# Designing a nanobody against an E3 ubiquitin-protein ligase

The target is an E3 ubiquitin-protein ligase from Bilateria, possibly a single domain of it: MHVSRDRSSLPGYERYGTIVISYYIPSGQQGDEHPNPGKPYQGASRIAYLPDTQEGNKVLKLLDRAFKQRLTFTIGRSSTTGQNNVVTWNDIHHKTSRDGGPTHYGYPDPDYLKRVQDELKAKGIY

The starting binder is a nanobody, numbered sequentially along its chain: DVQLQESGGGLVQAGGSLRLSCAASGSILKFEELGWWRQAPGKEREFVARIDGKGDKVLADSVKGRFTISIDSAENTLALQMNRLKPEDTAVYYCFAASRNMYWGQGTQVTVSS

Predicted starting complex, target first:
């Protein structure tokens, strides 16, 4: 998990910069905690966006804790490709686009920061 | 399906320069983020630079002032100009492109000799 910041603004946060989160999960072999122990899994790379606001930075700290506790991703079936044994999101929704609104996984989405905090709380991260 | 291909790597003496290029199978202007990461032997892959669709650039502190990232829309390529190279810059350099998903190239080896 790598964090960087830029001065570009997200829709709905025009006076603020952007927090850019990059995840790199290499491919590997499933352990006993995974659905198919001993089988390979396909890794994933993901990029996600938060507004550089007080609330955005709070969410960043919670996401960092979730990642360190191995709660951010799981191994399952990709809803996009149908492929099994791939790293996928573990019910903690990320904005993977800067724009296009909620239907495009982007901004503006005024309630997103509250919703993701509720999702994190459901995983014990508060 | 996005395919990325890096070129321009090689062996260079410390203090020298290299220019890396990354070609994409589709228009690179459709991506929200473009950039470079690198991986030295036995180390985790690390961020080098990124540029967004508005032209805003972010470089890692270790390469600021030495590396420049740019887009050549006419050639449909992403470039990384690397100046004043140090042995610590020795790594495989990976191009990436992101728009919801993040795509990687195969990598190009950069070796900086002392």
């Amino acid at each position: 998990m790598h964090v960087s910041r830029d001065r570009s603004s997200l829709p709905g946060y025009e006076r603020y910069g952007t927090i850019v989160i990059s995840y790199y999960i290499p491919s590997g072999q499933q352990g006993d905690e995974h659905p198919n122990p001993g089988k390979p899994y396909q890794g994933a790379s993901r990029i996600a966006y938060l507004p550089d606001t007080q609330e955005g930075n709070k969410v960043l700290k919670l996401l960092d804790r979730a990642f360190k506790q191995r709660l951010t991703f799981t191994i399952g079936r990709s809803s996009t490709t149908g492929q099994n044994n791939v790293v996928t999101w573990n019910d903690i929704h990320h904005k993977t686009s800067r724009d296009g609104g909620p239907t495009h996984y982007g901004y503006p989405d005024p309630d997103y920061l509250k919703r993701v905090q509720d999702e994190l709380k459901a995983k014990g991260i508060y | 399906d996005v395919q990325l291909q890096e070129s321009g790597g090689g062996l260079v003496q410390a203090g020298g320069s290299l220019r890396l290029s990354c070609a994409a199978s589709g228009s690179i202007l459709k991506f929200e983020e473009l950039g470079w990461w690198r991986q030295a032997p036995g180390k985790e892959r690390e961020f080098v630079a990124r540029i967004d669709g508005k032209g805003d650039k972010v470089l890692a502190d270790s390469v600021k002032g030495r590396f420049t990232i740019s887009i050549d829309s006419a050639e449909n390529t992403l470039a990384l100009q690397m100046n004043r190279l140090k042995p610590e810059d020795t790594a495989v350099y990976y191009c990436f492109a992101a728009s919801r998903n993040m795509y990687w190239g195969q990598g190009t080896q950069v070796t900086v000799s002392s």

All structures and binding effects here are computational predictions, with no experimental measurements behind them.

1. What does D56->Y do in the binder's CDR2 loop? Prediction: affinity is about the same, and the starting design remains the running best. The aspartate hydrogen-bonds to target S8, whereas the tyrosine rests against target R7 and S8. Trading a polar bond for aromatic packing appears to be an even exchange.

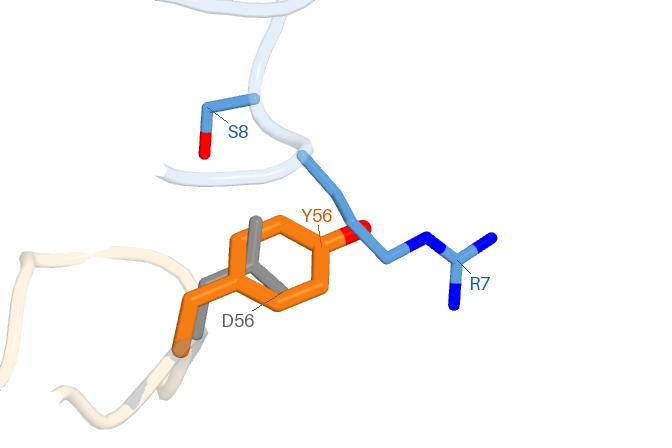
D56->Y beside target R7 and S8, with the old side chain in gray, the new one in orange and target residues in blue. Here and below, any dashes link polar atoms that lie close in one sampled model; a bond that most other predictions lack is treated as absent in the text.

2. How about D56->N at the same position? Prediction: affinity hardly moves, so the mutation is not kept. Asparagine is close to aspartate in shape and preserves the hydrogen bond to target S8, which suggests that the negative charge matters little here.

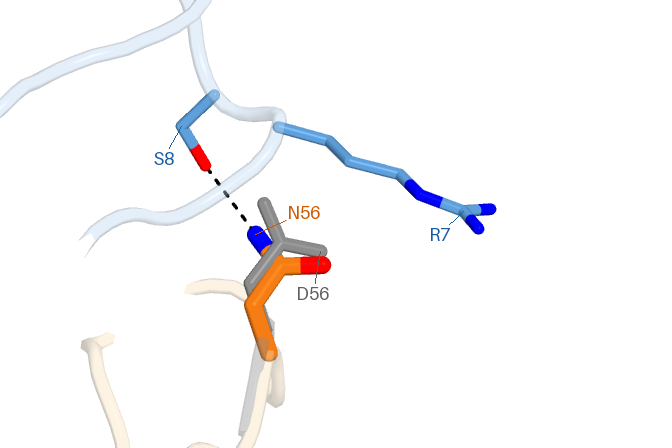
D56->N with target R7 and S8.

3. What happens with R50->S, also in CDR2? Prediction: affinity falls sharply, and the candidate is dropped. The arginine forms a salt bridge with target D6, hydrogen-bonds to target S4 and lies against target V20, although it also sits near the positive target R98. With serine, no reliable binding arrangement emerges. A short, neutral side chain probably cannot cover the same ground.

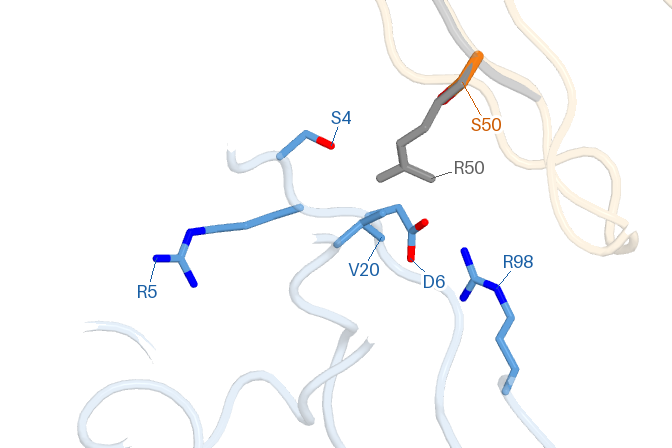
R50->S laid onto the earlier design's pose, with target S4, D6, V20 and R98.

4. What is the effect of D56->G? Prediction: there is no clear change in affinity, and the starting design stands. Glycine gives up the hydrogen bond to target S8 and makes no lasting contact in its place. With tyrosine, asparagine and glycine all tolerated, this side chain seems to contribute little.

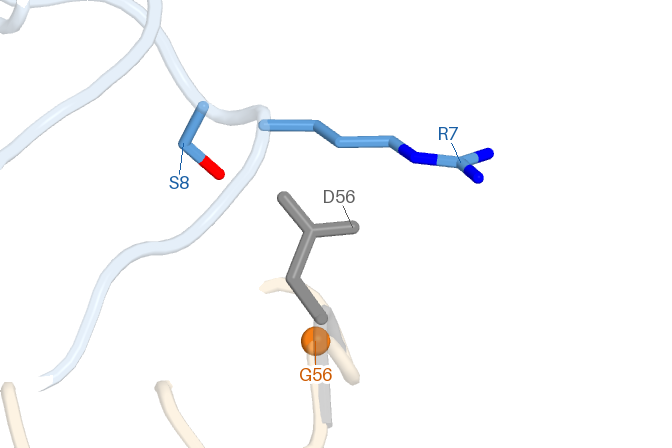
D56->G near target R7 and S8.

5. How does M102->K fare in the binder's CDR3 loop? Prediction: affinity is far lower, so methionine stays. It packs against S45 and R46 on a target strand, while the lysine candidate cannot be placed on the target with confidence. Lysine is also long and flexible, but its charged tip may be costly to tuck against this surface.

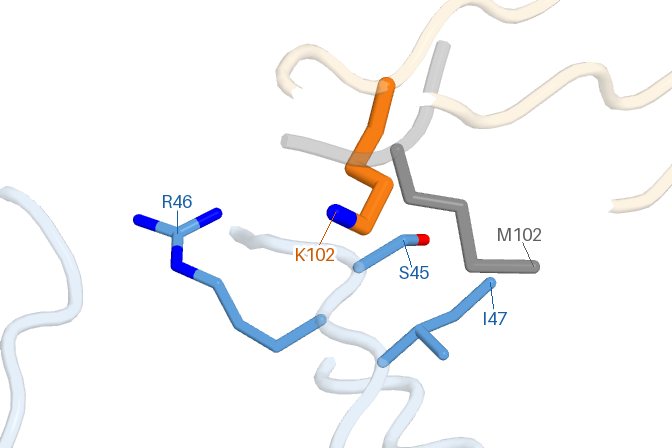
M102->K with target S45, R46 and I47.

6. And the uncharged M102->Q? Prediction: the mutation is computed to be strongly unfavorable and is discarded. Again the methionine's packing against target S45 and R46 gives way to an uncertain complex. Since glutamine is neutral and similar in length, charge alone cannot explain both results. The likelier common cause is the loss of a nonpolar side chain.

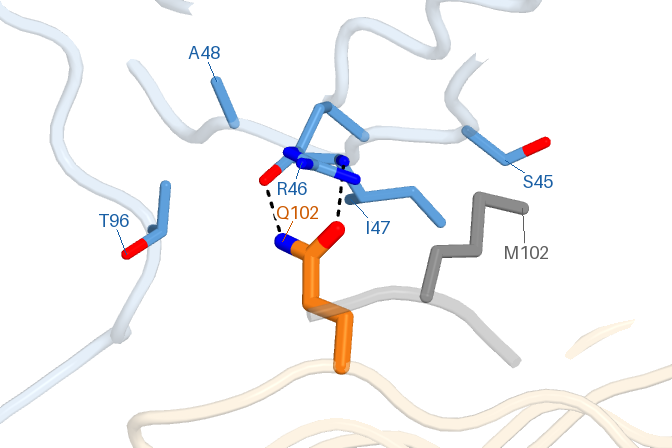
M102->Q with target S45, R46, I47 and T96.

7. What comes of R100->N in CDR3? Prediction: affinity rises, and this candidate becomes the running best. The arginine leaned on target Y105. Asparagine instead makes two kinds of hydrogen bond to target T96, one of them backbone to backbone, and binder E32 gains a hydrogen bond to target S97. The shorter polar residue may let CDR3 settle closer to this target loop.

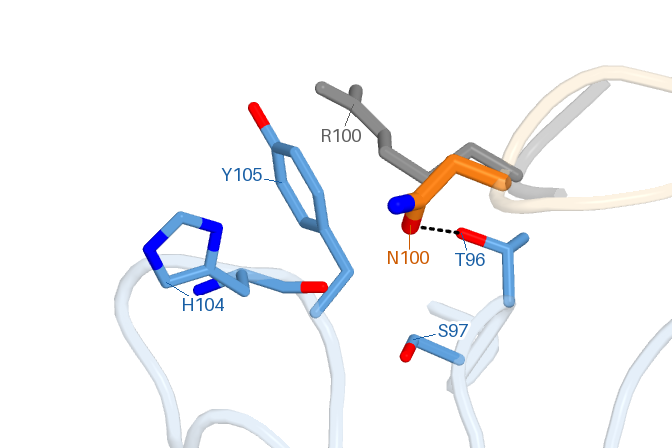
R100->N with target T96, S97, H104 and Y105.

8. What if the binder's charge at position 50 is reversed with R50->E? Prediction: affinity drops steeply, and R50 is retained. The candidate has no dependable pose on the target. Glutamate could in principle pair with target R98, but it cannot replace the salt bridge to target D6 and would probably repel that residue.

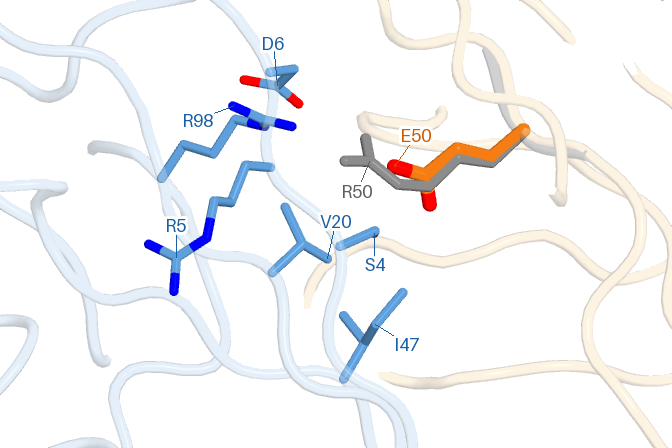
R50->E laid onto the earlier design's pose, with target S4, D6, V20 and R98.

9. Does S99->K in CDR3 make a difference? Prediction: affinity is higher, and the lysine joins N100 in the running best. Neither the serine nor the lysine holds a consistent contact with the target in this comparison, so the contacts do not explain the gain.

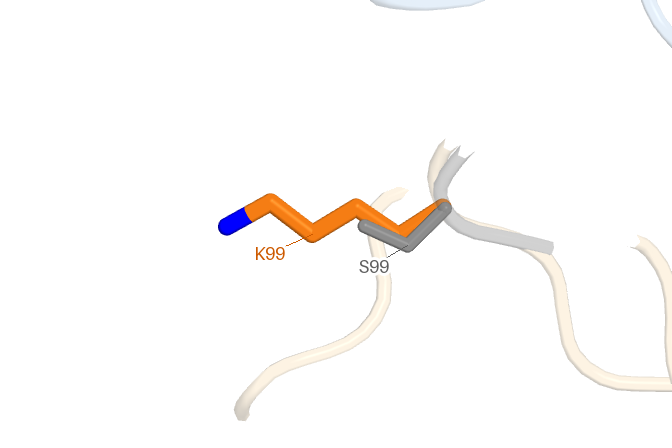
S99->K, with no target residue close enough to be drawn.

10. What does F31->Y do in the binder's CDR1 loop? Prediction: affinity is essentially unchanged, and phenylalanine stays. Neither ring makes sustained contact with the target, so the added hydroxyl has no evident partner there.

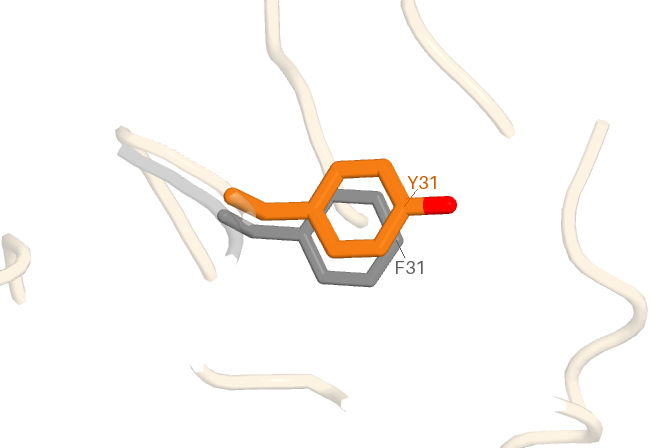
F31->Y, with no target residue within drawing range.

11. How does D52->T play out in CDR2? Prediction: the mutation is computed to be favorable and is carried forward with K99 and N100. The aspartate had a salt bridge to target R98 and a hydrogen bond to target S8, but it also sat close to the negative target D6. Threonine gives up both bonds and packs against D6. Relief from that repulsion plausibly outweighs the lost bonds.

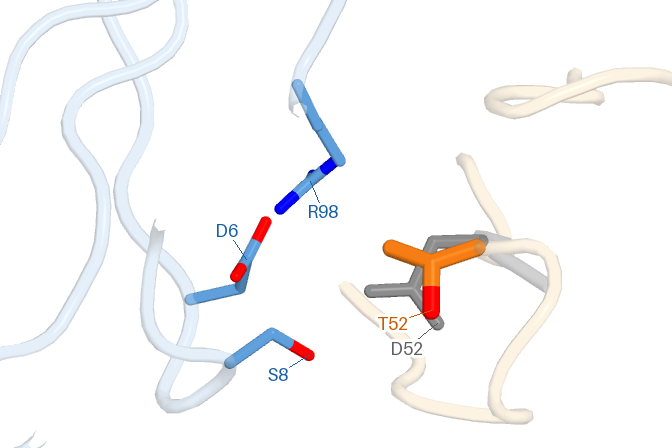
D52->T with target D6, S8 and R98.

12. What follows from N100->P in CDR3? Prediction: affinity is much lower, so N100 remains. Proline still touches target T96, but the hydrogen bonds to it disappear. Binder E32 also loses its contacts with target S97 and its bond to the backbone of target R98. Proline has no backbone NH and restricts the chain's shape, which could disturb the fit along this whole target loop.

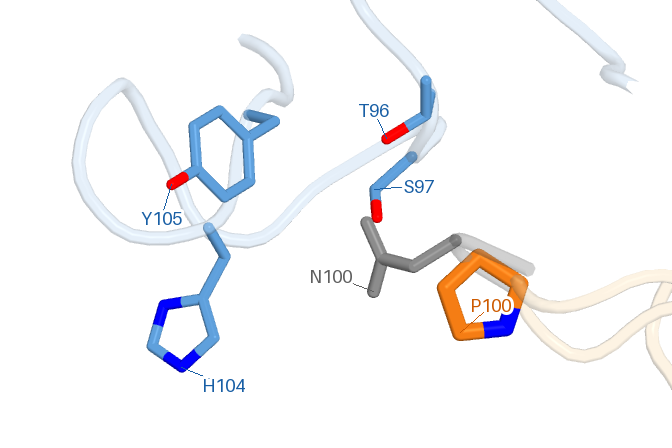
N100->P with target T96, S97, H104 and Y105.

13. What about K54->S in CDR2? Prediction: affinity stays about level, and the running best is unchanged. The lysine only grazes target S8 and S9, while the serine hydrogen-bonds to S8. As at binder position 56, a bond to this loop serine seems to count for little, perhaps because water competes for it.

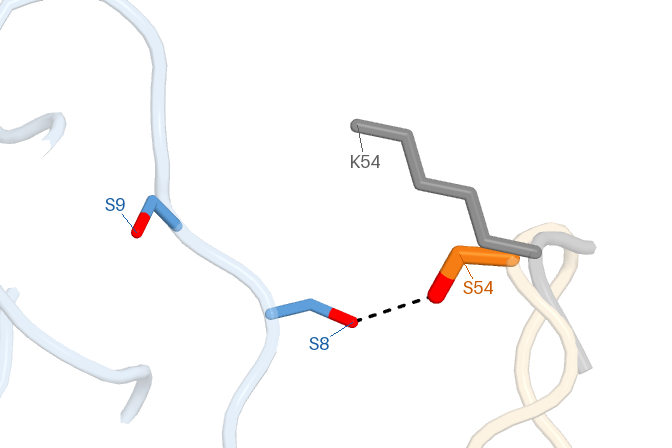
K54->S with target S8 and S9.

14. What happens when K99->S restores the binder's original serine? Prediction: affinity falls, so the lysine is kept. In the current running best, binder K99 forms a salt bridge with target D99. Serine has no stable contact with the target, and new packing between binder V58 and target D6 does not make up the difference. The salt bridge offers a plausible reason for the lysine's advantage, although it was not seen when K99 first appeared.

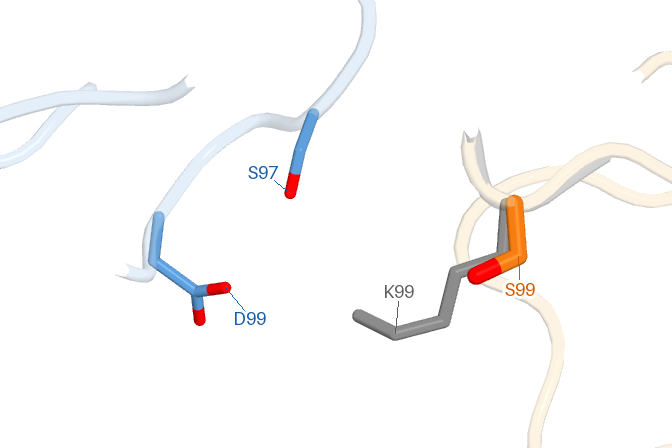
K99->S with target S97 and D99.

15. How does K99->R compare? Prediction: affinity is comparable, and K99 stays in the running best. Arginine preserves the salt bridge to target D99. Set beside the serine result, this suggests that the position needs a long, positively charged side chain and that either kind will serve.

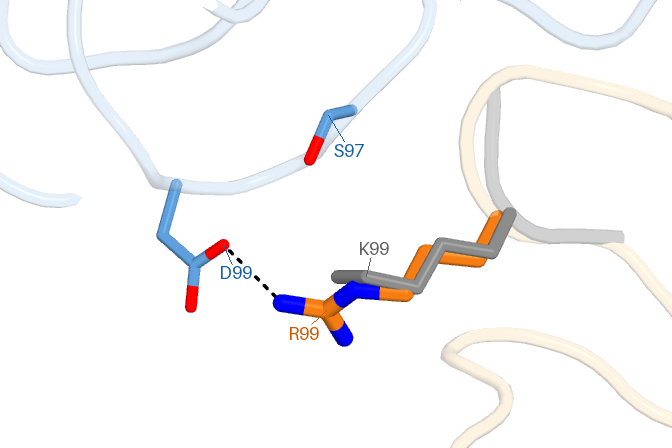
K99->R with target S97 and D99.

16. What does R50->H do in CDR2? Prediction: the mutation is computed to be highly unfavorable and is set aside. Histidine keeps the packing against target V20 but loses the hydrogen bond to target S4 and the salt bridge to target D6, although binder V58 now touches D6. Serine, glutamate and histidine all lack arginine's reach and dependable positive charge, which probably explains their shared result.

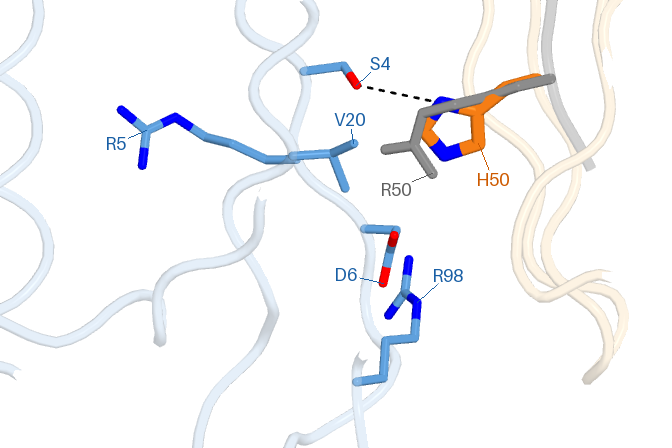
R50->H with target S4, D6, V20 and R98.

17. What is the effect of shortening a CDR1 side chain with E32->D? Prediction: affinity rises, making this candidate the running best. Like the glutamate, the aspartate packs against target R98, hydrogen-bonds to its backbone and sits near the negative target D99, but it gives up the contacts with target S97. Elsewhere, binder T52 gains a hydrogen bond to target S8 and packing against target R98, and binder V58 meets target D6. The benefit may come from a closer fit of CDR2.

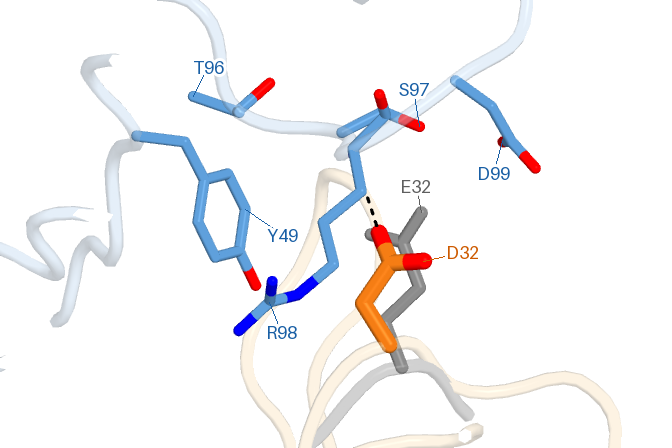
E32->D with target S97, R98 and D99.

18. How does F96->L fare at the base of CDR3? Prediction: affinity is lower, and F96 is retained. The phenylalanine only brushes target I47, and the leucine has no persistent target contact. Binder D32 gains a hydrogen bond to target S97 and binder A98 packs against target I47, so the contacts do not readily explain the decline. The aromatic ring may help support the binder's own loop.

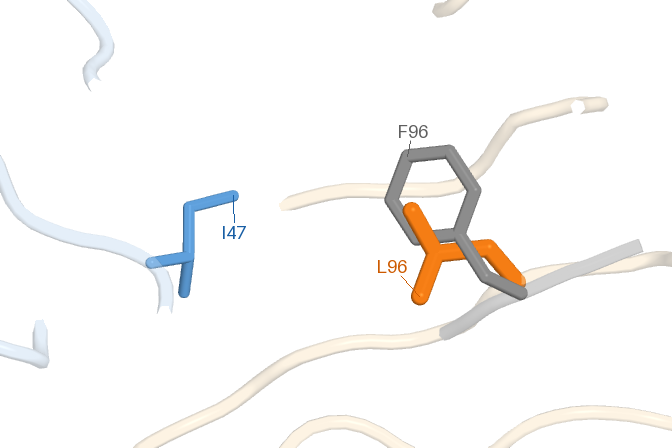
F96->L beside target I47.

The overall best is candidate 17, which carries E32->D/D52->T/S99->K/R100->N. Its predicted affinity is far higher than that of the starting design, and its interface is modelled with confidence.

Its sequence is: DVQLQESGGGLVQAGGSLRLSCAASGSILKFDELGWWRQAPGKEREFVARITGKGDKVLADSVKGRFTISIDSAENTLALQMNRLKPEDTAVYYCFAAKNNMYWGQGTQVTVSS

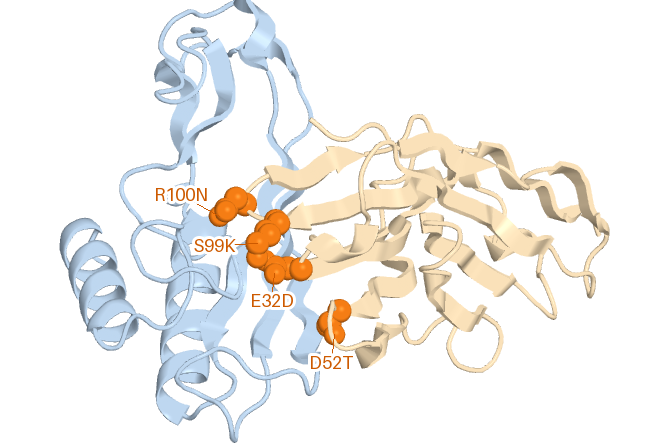
The whole final complex, with the target in pale blue, the binder in pale orange and the side chains that differ from the start as orange spheres.

So what does this target want from a binder? The predictions favor keeping two anchors. Binder R50 supplies a long, positive side chain that reaches target S4, D6 and V20, and binder M102 lays a nonpolar one against target S45 and R46. Every replacement tried at either position sharply lowers predicted affinity.

Along the target loop from T96 to D99, the predictions favor asparagine at binder position 100 to hydrogen-bond with T96, lysine or arginine at binder position 99 to pair with D99, and the shorter aspartate at binder position 32 against R98. Beside target D6, they favor a small, neutral threonine at binder position 52.

Other modelled contacts were never varied, so their importance is untested. Binder E33 forms a salt bridge with target R98 and a hydrogen bond with target Y49. In the binder's framework, W37 and F47 cover target H2, R45 meets target Y24, and W104 meets target S45. Binder positions 31, 54 and 56 tolerate the mutations tried with little predicted effect.

The predictions argue against replacing binder R50 with a shorter or acidic residue, putting a polar side chain at position 102, or introducing proline at position 100. They also favor avoiding aspartate at binder position 52, serine at 99 and leucine in place of the ring at 96.